The target was a DUF4397 domain-containing protein from Haloarculaceae, possibly a single domain of a longer chain. Its site was mostly loop, including the stretches from P14 to P17 and I82 to I85, with P54 and V61 on strands and E182 and A183 in a helix.

Target sequence: MADSTLLRIGHCCPDAPNVDVSVDGTTRFEEVEYATLSDYATVDSGDHEVAIAPAGSVATVVETTVTLSPDAAYTVLATGLITDIEATALRDDSSEIPPNVAHVRLVHTSPDAPSISLDVGETSSVAEAVDFREASEYRPVEAGTYDLSFRPTDRGRVDFELDGITFDGGTAYSAIALGQLEAGTFAAVVEADAVELVAPEE

Starting design, a 76-residue minibinder: QSLAYLLSKFFRKFKRGEPSEEDIEEVKKLIEEELKKLYESGKITKEEYEKRLKRLEIFIEAYKNAYKKYQAKKNQ

Modelled complex:
């Protein structure tokens, strides 16, 4: 497997319909719904053309090259609004996590929010002032169940809270802020990262 | 009410099969007006404005096609 990698797609464009994503001219992900991430697919390592189109359309709206390292995992997000949609590529890392700890990062895909900070429970700040289309570094959090608080950093600060989120030990997570403050749809989803590189079955 | 709010309402109506083609055209006009304001205020270049208009047309056509398919299935 030295020449392959894992790739998944996330749809974080709040005003777009479902999207199709192609890799090197072949559709690999179909009908990806807003606020969801696909399963990981195995692809060759190296440079790939990733293209995003509205589902069922032959016309692409994003074409970009991503560079994928071997034996790694990547998440490519459709971000922005339909008129300025882009592909935001992230490297996922679930390696070397102690069994009683989760690694957590914040990913900011809310197109009208200022920078965002993430608190896990009452005492753990995981990310501070992360800008749109960026991700924080992963930070360790003891395994457990927490309420997560997402804090935009402007004067009209609005907290958004996800209650009862469980982080399993040995697992990496992305907390993805998405939606729009002005629309009242600012929200978040939490996804485990690179789970196929760590393969327990249930 | 902001454009983001109006679009989120449109999305919920669209998933329920409730919006008309008139609703889709109204959303198109609202986004066109916002893009024009960005261009005229100097916040985006003419090239970026034209690029965004082209993307808008691609998405609007996709919405119309998806709506037609959804209505056809509901009528069966």
């Amino acid at each position: 497997m030295a020449d392959s990698t894992l790739l998944r797609i996330g749809h974080c464009c709040p005003d777009a319909p479902n999207v199709d994503v192609s890799v090197d001219g072949t559709t690999r992900f179909e009908e990806v719904e807003y606020a969801t991430l696909s399963d990981y697919a195995t692809v060759d390592s190296g440079d790939h053309e990733v293209a995003i189109a509205p589902a069922g359309s032959v016309a692409t709206v994003v074409e970009t090259t991503v560079t994928l390292s071997p034996d790694a995992a990547y998440t490519v997000l459709a971000t922005g609004l339909i008129t300025d949609i882009e592909a935001t590529a992230l490297r996922d890392d679930s390696s070397e996590i102690p069994p009683n700890v989760a690694h957590v990062r914040l990913v900011h895909t809310s197109p009208d929010a200022p920078s965002i900070s993430l608190d896990v429970g009452e005492t753990s700040s995981v990310a501070e002032a992360v800008d749109f289309r960026e991700a924080s570094e992963y930070r360790p959090v003891e395994a457990g169940t927490y309420d997560l608080s997402f804090r935009p950093t402007d004067r009209g600060r609005v907290d958004f809270e996800l209650d009862g989120i469980t982080f399993d030990g040995g697992t990496a997570y992305s907390a993805i802020a998405l939606g729009q403050l002005e629309a009242g749809t600012f929200a978040a989803v939490v996804e485990a990262d690179a789970v196929e590189l760590v393969a327990p079955e249930e | 009410q902001s454009l983001a709010y109006l679009l989120s309402k449109f999305f919920r109506k669209f998933k329920r099969g409730e919006p008309s083609e008139e609703d889709i055209e109204e959303v198109k006009k609202l986004i066109e007006e916002e893009l024009k304001k960005l261009y005229e205020s100097g916040k985006i270049t003419k090239e970026e404005y034209e690029k965004r208009l082209k993307r808008l047309e691609i998405f609007i056509e996709a919405y119309k096609n998806a709506y037609k398919k959804y209505q056809a299935k509901k009528n069966q």

All structures, and all judgments of whether binding rose, fell or held, were computed rather than measured. Each variant was built on the best design so far, called the reference, and compared with it.

Applied to the starting design, Y5F was predicted to be binding-neutral. Y5, in the binder's first helix, only grazed the target's E182 and A183, and phenylalanine did the same. The hydroxyl apparently contributed little, and the reference stayed as it was.

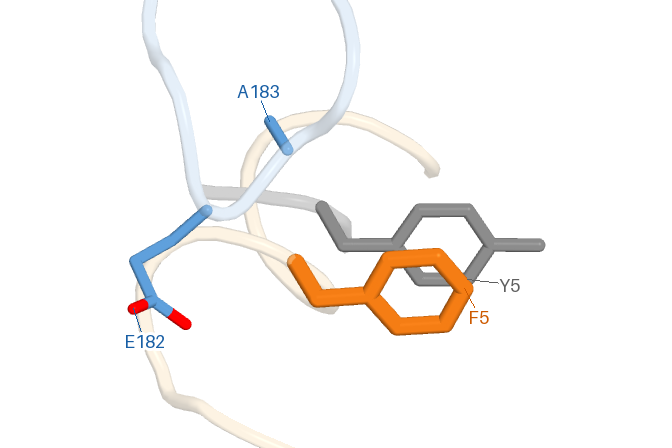
Y5F beside the target's E182 and A183, with the old side chain in gray, the new one in orange and target residues in blue. These views use one predicted model apiece and draw its polar contacts as dashes; the description keeps to bonds found in a majority of the models.

Predicted binding strength for the A4W variant seemed level with the reference. The small alanine in the first helix had rested against the target's E182, whereas tryptophan found no lasting contact. The extra bulk added no interface, and the lost contact seemed to matter little.

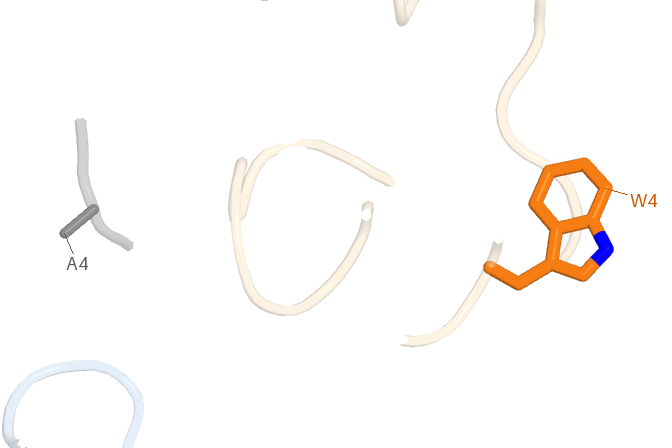
A4W, with the old binder laid onto the new pose and no target residue close enough to be drawn.

On the next prediction, A4L would make binding no different. Leucine also gave up the contact with the target's E182 and formed no other. With both larger residues tolerated and neither engaged, binder position 4 looked peripheral, and alanine was kept.

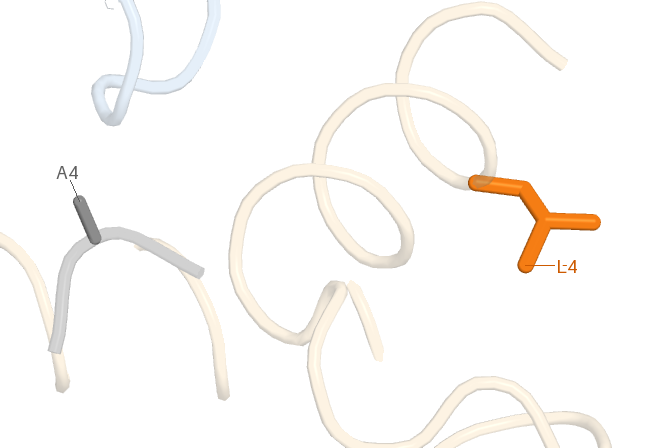
A4L, with the old binder laid onto the new pose and no target residue near enough to show.

R55H yielded a binder expected to grip the target just as firmly as the reference. From the third helix, R55 had hydrogen-bonded to the backbone of the target's V61, T83 and I85 and leaned on I85. Histidine kept only the bond to V61 but lay against V61 and T83. That packing may have offset the lost bonds, though it brought no gain to carry forward.

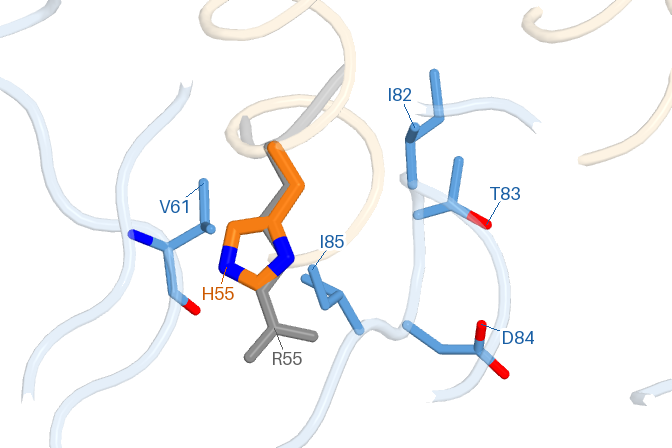
R55H among the target's V61, I82, T83, D84 and I85.

The I31S variant seemed, in the model, to bind less strongly than the reference. Either residue at this second-helix position only brushed the target's I82 and T83, but contacts shifted elsewhere. The binder's R55 lost its bond to the T83 backbone and its contact with I85, while the binder's R52 picked up the target's D84. Isoleucine probably supported the helices facing this loop in a way that small, polar serine could not.

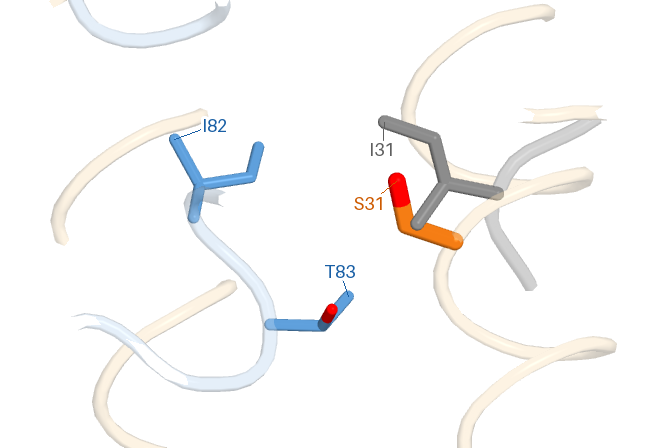
I31S near the target's I82 and T83.

For I58V, the model returned unaltered binding. Valine, one carbon smaller, sat in the third helix against the same target residues as isoleucine: P54, A59 and V61. A compact, branched hydrocarbon evidently sufficed for this nonpolar patch, and I58 stayed.

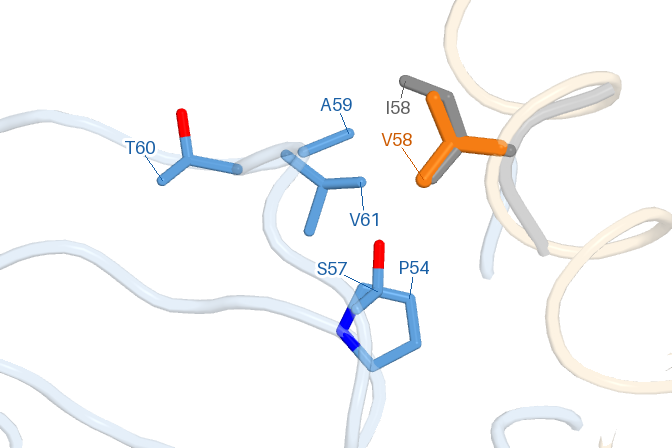
I58V with the target's P54, S57, A59, T60 and V61.

The R55W replacement was predicted to disfavor binding heavily. Where arginine had bonded to the target backbone at V61, T83 and I85, the tryptophan variant could not be placed reliably at all. Since the smaller histidine ring had been tolerated, the rigid indole was plausibly too large for the space.

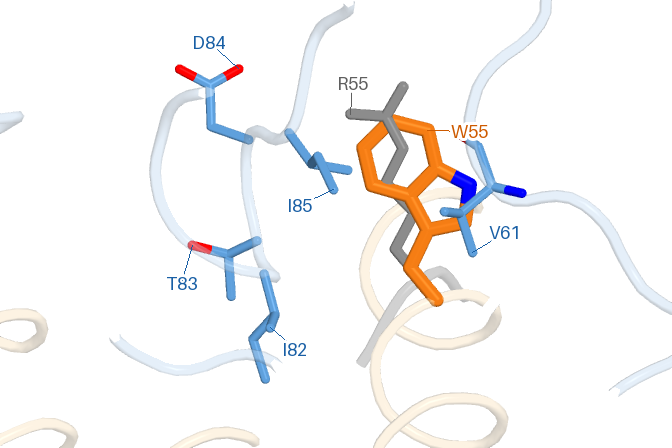
R55W with the target's V61, I82, T83, D84 and I85.

Computed binding strength for I58M fell far below that of the reference. Methionine still met the target's A59 and V61 but lost P54, which both isoleucine and valine had touched. A long, flexible chain may have fitted this patch less well than one branched near the backbone, although that contact alone hardly explained so large a drop.

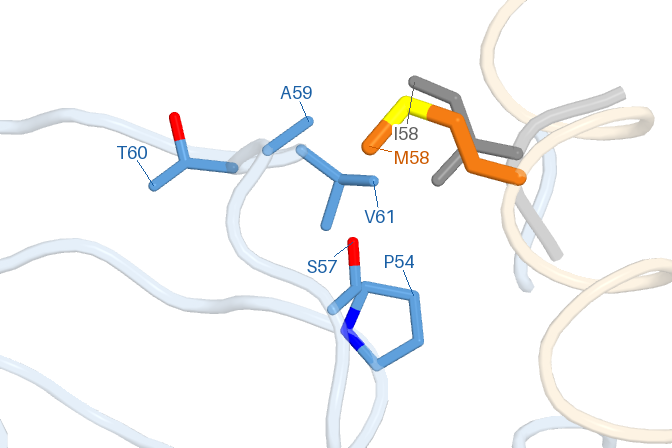
I58M with the target's P54, S57, A59, T60 and V61.

S2N would, by prediction, leave binding about the same. In the binder's N-terminal loop, asparagine turned serine's simple contact with the target's E182 into a hydrogen bond. Such a bond near a chain end probably competed with water for little net return, and it was not carried forward.

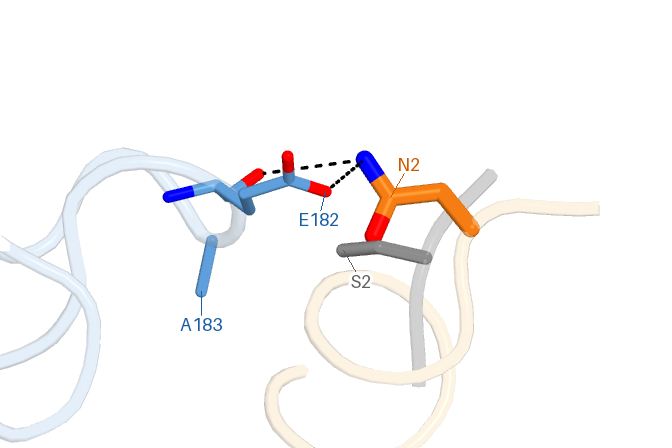
S2N beside the target's E182 and A183.

Y63L gave a binder expected to hold the target far less firmly than the reference. Y63, in the third helix, had hydrogen-bonded to the backbone of the target's D15 and lain against P17. Leucine offered neither a hydroxyl nor a flat ring for the proline, and the variant had no dependable pose, which suggested that tyrosine helped anchor the binder.

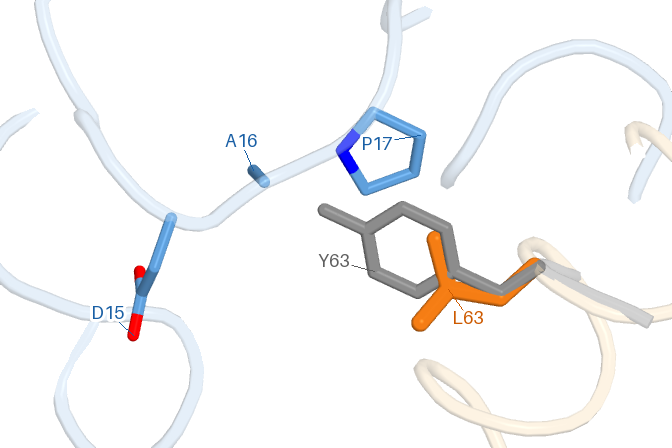
The Y63L variant laid onto the earlier design's pose, with the target's D15, A16 and P17.

The modelled Y63K variant appeared to bind less strongly than the reference. Lysine might have paired with the acidic D15 of the target, but it only skimmed D15 and P17. Positive charge was apparently no substitute for tyrosine's backbone bond and ring contact.

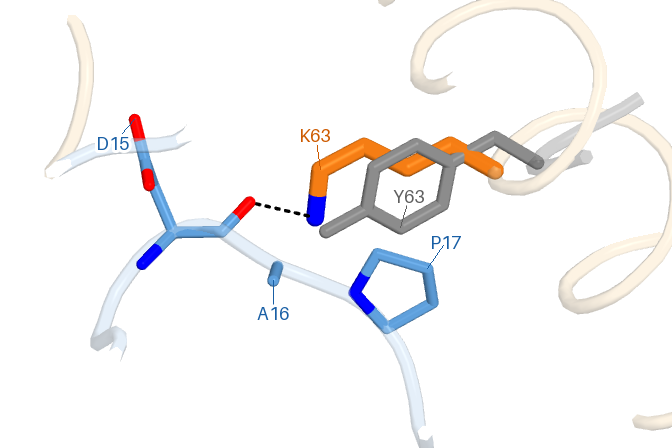
Y63K facing the target's D15, A16 and P17.

The model's result for R55L was improved binding. Leucine gave up all of arginine's backbone hydrogen bonds and its contact with the target's I85, and instead nestled against V61 and T83. Histidine had reached those residues too without a gain, and tryptophan had fared badly, so the space seemed to prefer a medium-sized nonpolar side chain. Avoiding the cost of stripping water from a polar group may have helped. R55L became the reference.

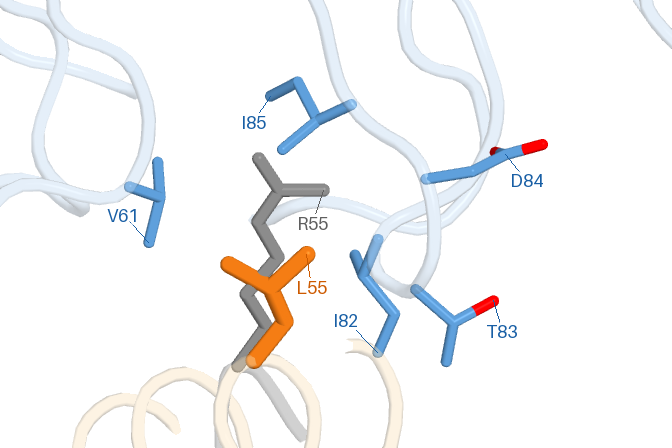
R55L among the target's V61, I82, T83, D84 and I85.

Added to that reference, F11M was predicted to favor binding. In the first helix, phenylalanine had lain against the target's D15, and methionine did likewise, so the contacts did not explain the gain. A flexible chain may simply have followed the loop better than a rigid ring. The reference now carried R55L+F11M.

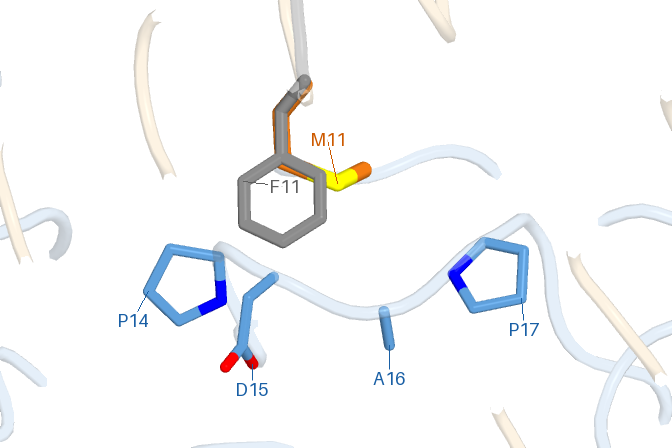
F11M beside the target's P14, D15, A16 and P17.

Binding strength for the L7F variant was computed to be much lower than for the reference. L7, a helical turn from position 11, had scarcely reached the target's D15. Phenylalanine made fuller contact, but the binder's M11 lost D15 and its F14 lost the target's P17. The ring probably pushed the first helix out of position, sacrificing more than it gained.

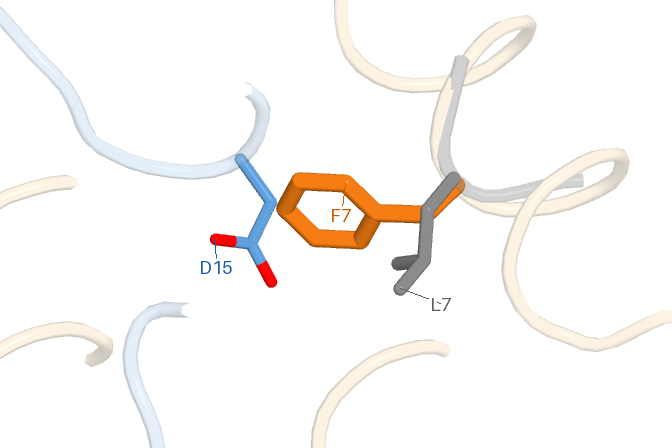
L7F next to the target's D15.

According to the prediction, F14Q would make binding much weaker. The first-helix phenylalanine had covered the target's P17, whereas glutamine held no stable contact, and the binder's A4 also came away from the target's A183. Aromatic faces pair well with proline rings, and a polar amide apparently could not fill that role.

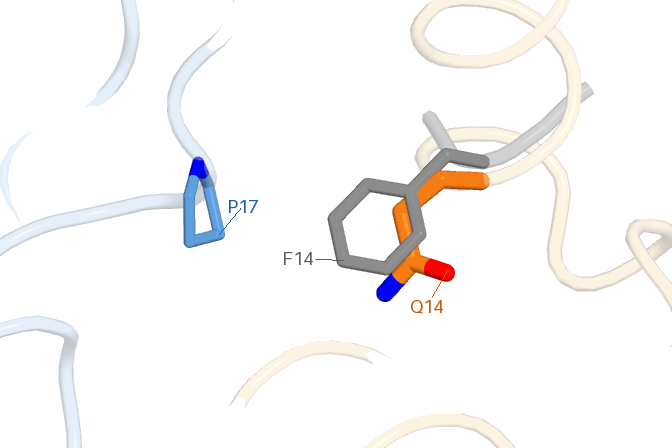
F14Q next to the target's P17.

Y39L produced a binder expected to grip about as firmly as the reference. Neither residue at this second-helix position engaged the target consistently. The binder's A4 lost the target's A183 and its L35 lost T83, which suggested that those contacts were minor. Y39 was retained.

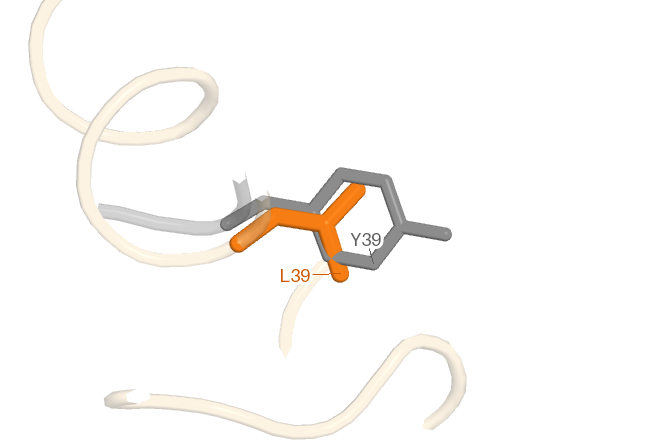
Y39L, with no target residue close enough to be drawn.

It seemed from the model that T45N bound about as strongly as the reference. The position lay in the binder loop between the second and third helices, where neither side chain had a persistent target contact. Exchanging small polar residues there left the reference in place.

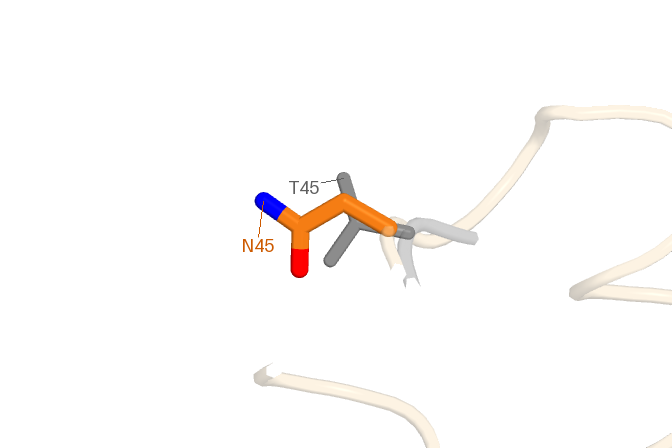
T45N, with no target residue near enough to show.

For Y63W, the model indicated impaired binding. Tryptophan kept the contact with the target's P17 and reached I82, but lost the hydrogen bond to the D15 backbone. Leucine and lysine had also fallen short, so the position appeared to need both a ring and a precisely placed donor, as tyrosine supplied.

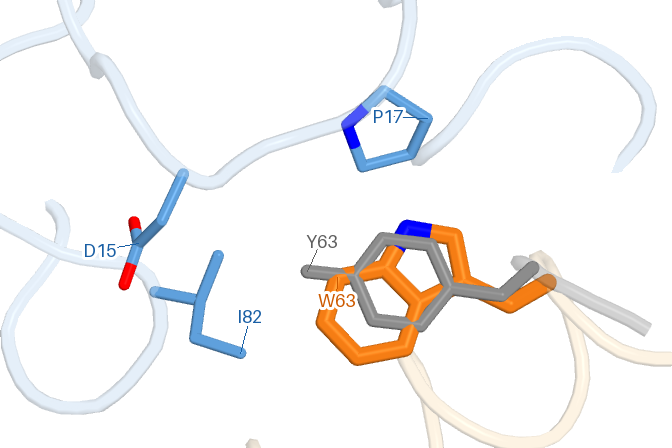
Y63W with the target's D15, P17 and I82.

The best design overall was R55L+F11M. It was predicted to bind far better than the starting design, with a confidently modelled interface.

Final sequence: QSLAYLLSKFMRKFKRGEPSEEDIEEVKKLIEEELKKLYESGKITKEEYEKRLKLLEIFIEAYKNAYKKYQAKKNQ

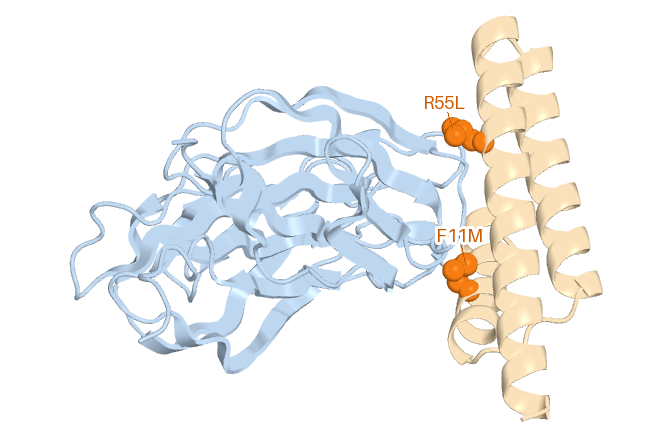
The whole final complex, with the target in pale blue, the binder in pale orange and the side chains changed from the start as orange spheres.

For this target, the predictions favored a largely nonpolar face on the binder's third helix. That meant leucine at 55 against the target's V61 and T83, isoleucine or valine at 58 against P54, A59 and V61, and tyrosine at 63 on P17 and the D15 backbone. The binder's F59 lay at the center, touching the target's A16, P17, P54, V61, I82 and I85, with the binder's A62 on P54 and R52 on T83, though these positions were never varied. On the first helix, the predictions favored phenylalanine at 14 over the target's P17 and methionine at 11 beside D15, with isoleucine at 31 as likely support from the second helix.

They disfavored bulky rings at binder positions 7 and 55, methionine at 58, the polar residues tried at 14 and 31, and every tested departure from Y63. Replacements at 2, 4, 5, 39 and 45 made little predicted difference. A close fit to the target's prolines and nonpolar surface seemed to count for more than added bulk or extra hydrogen bonds.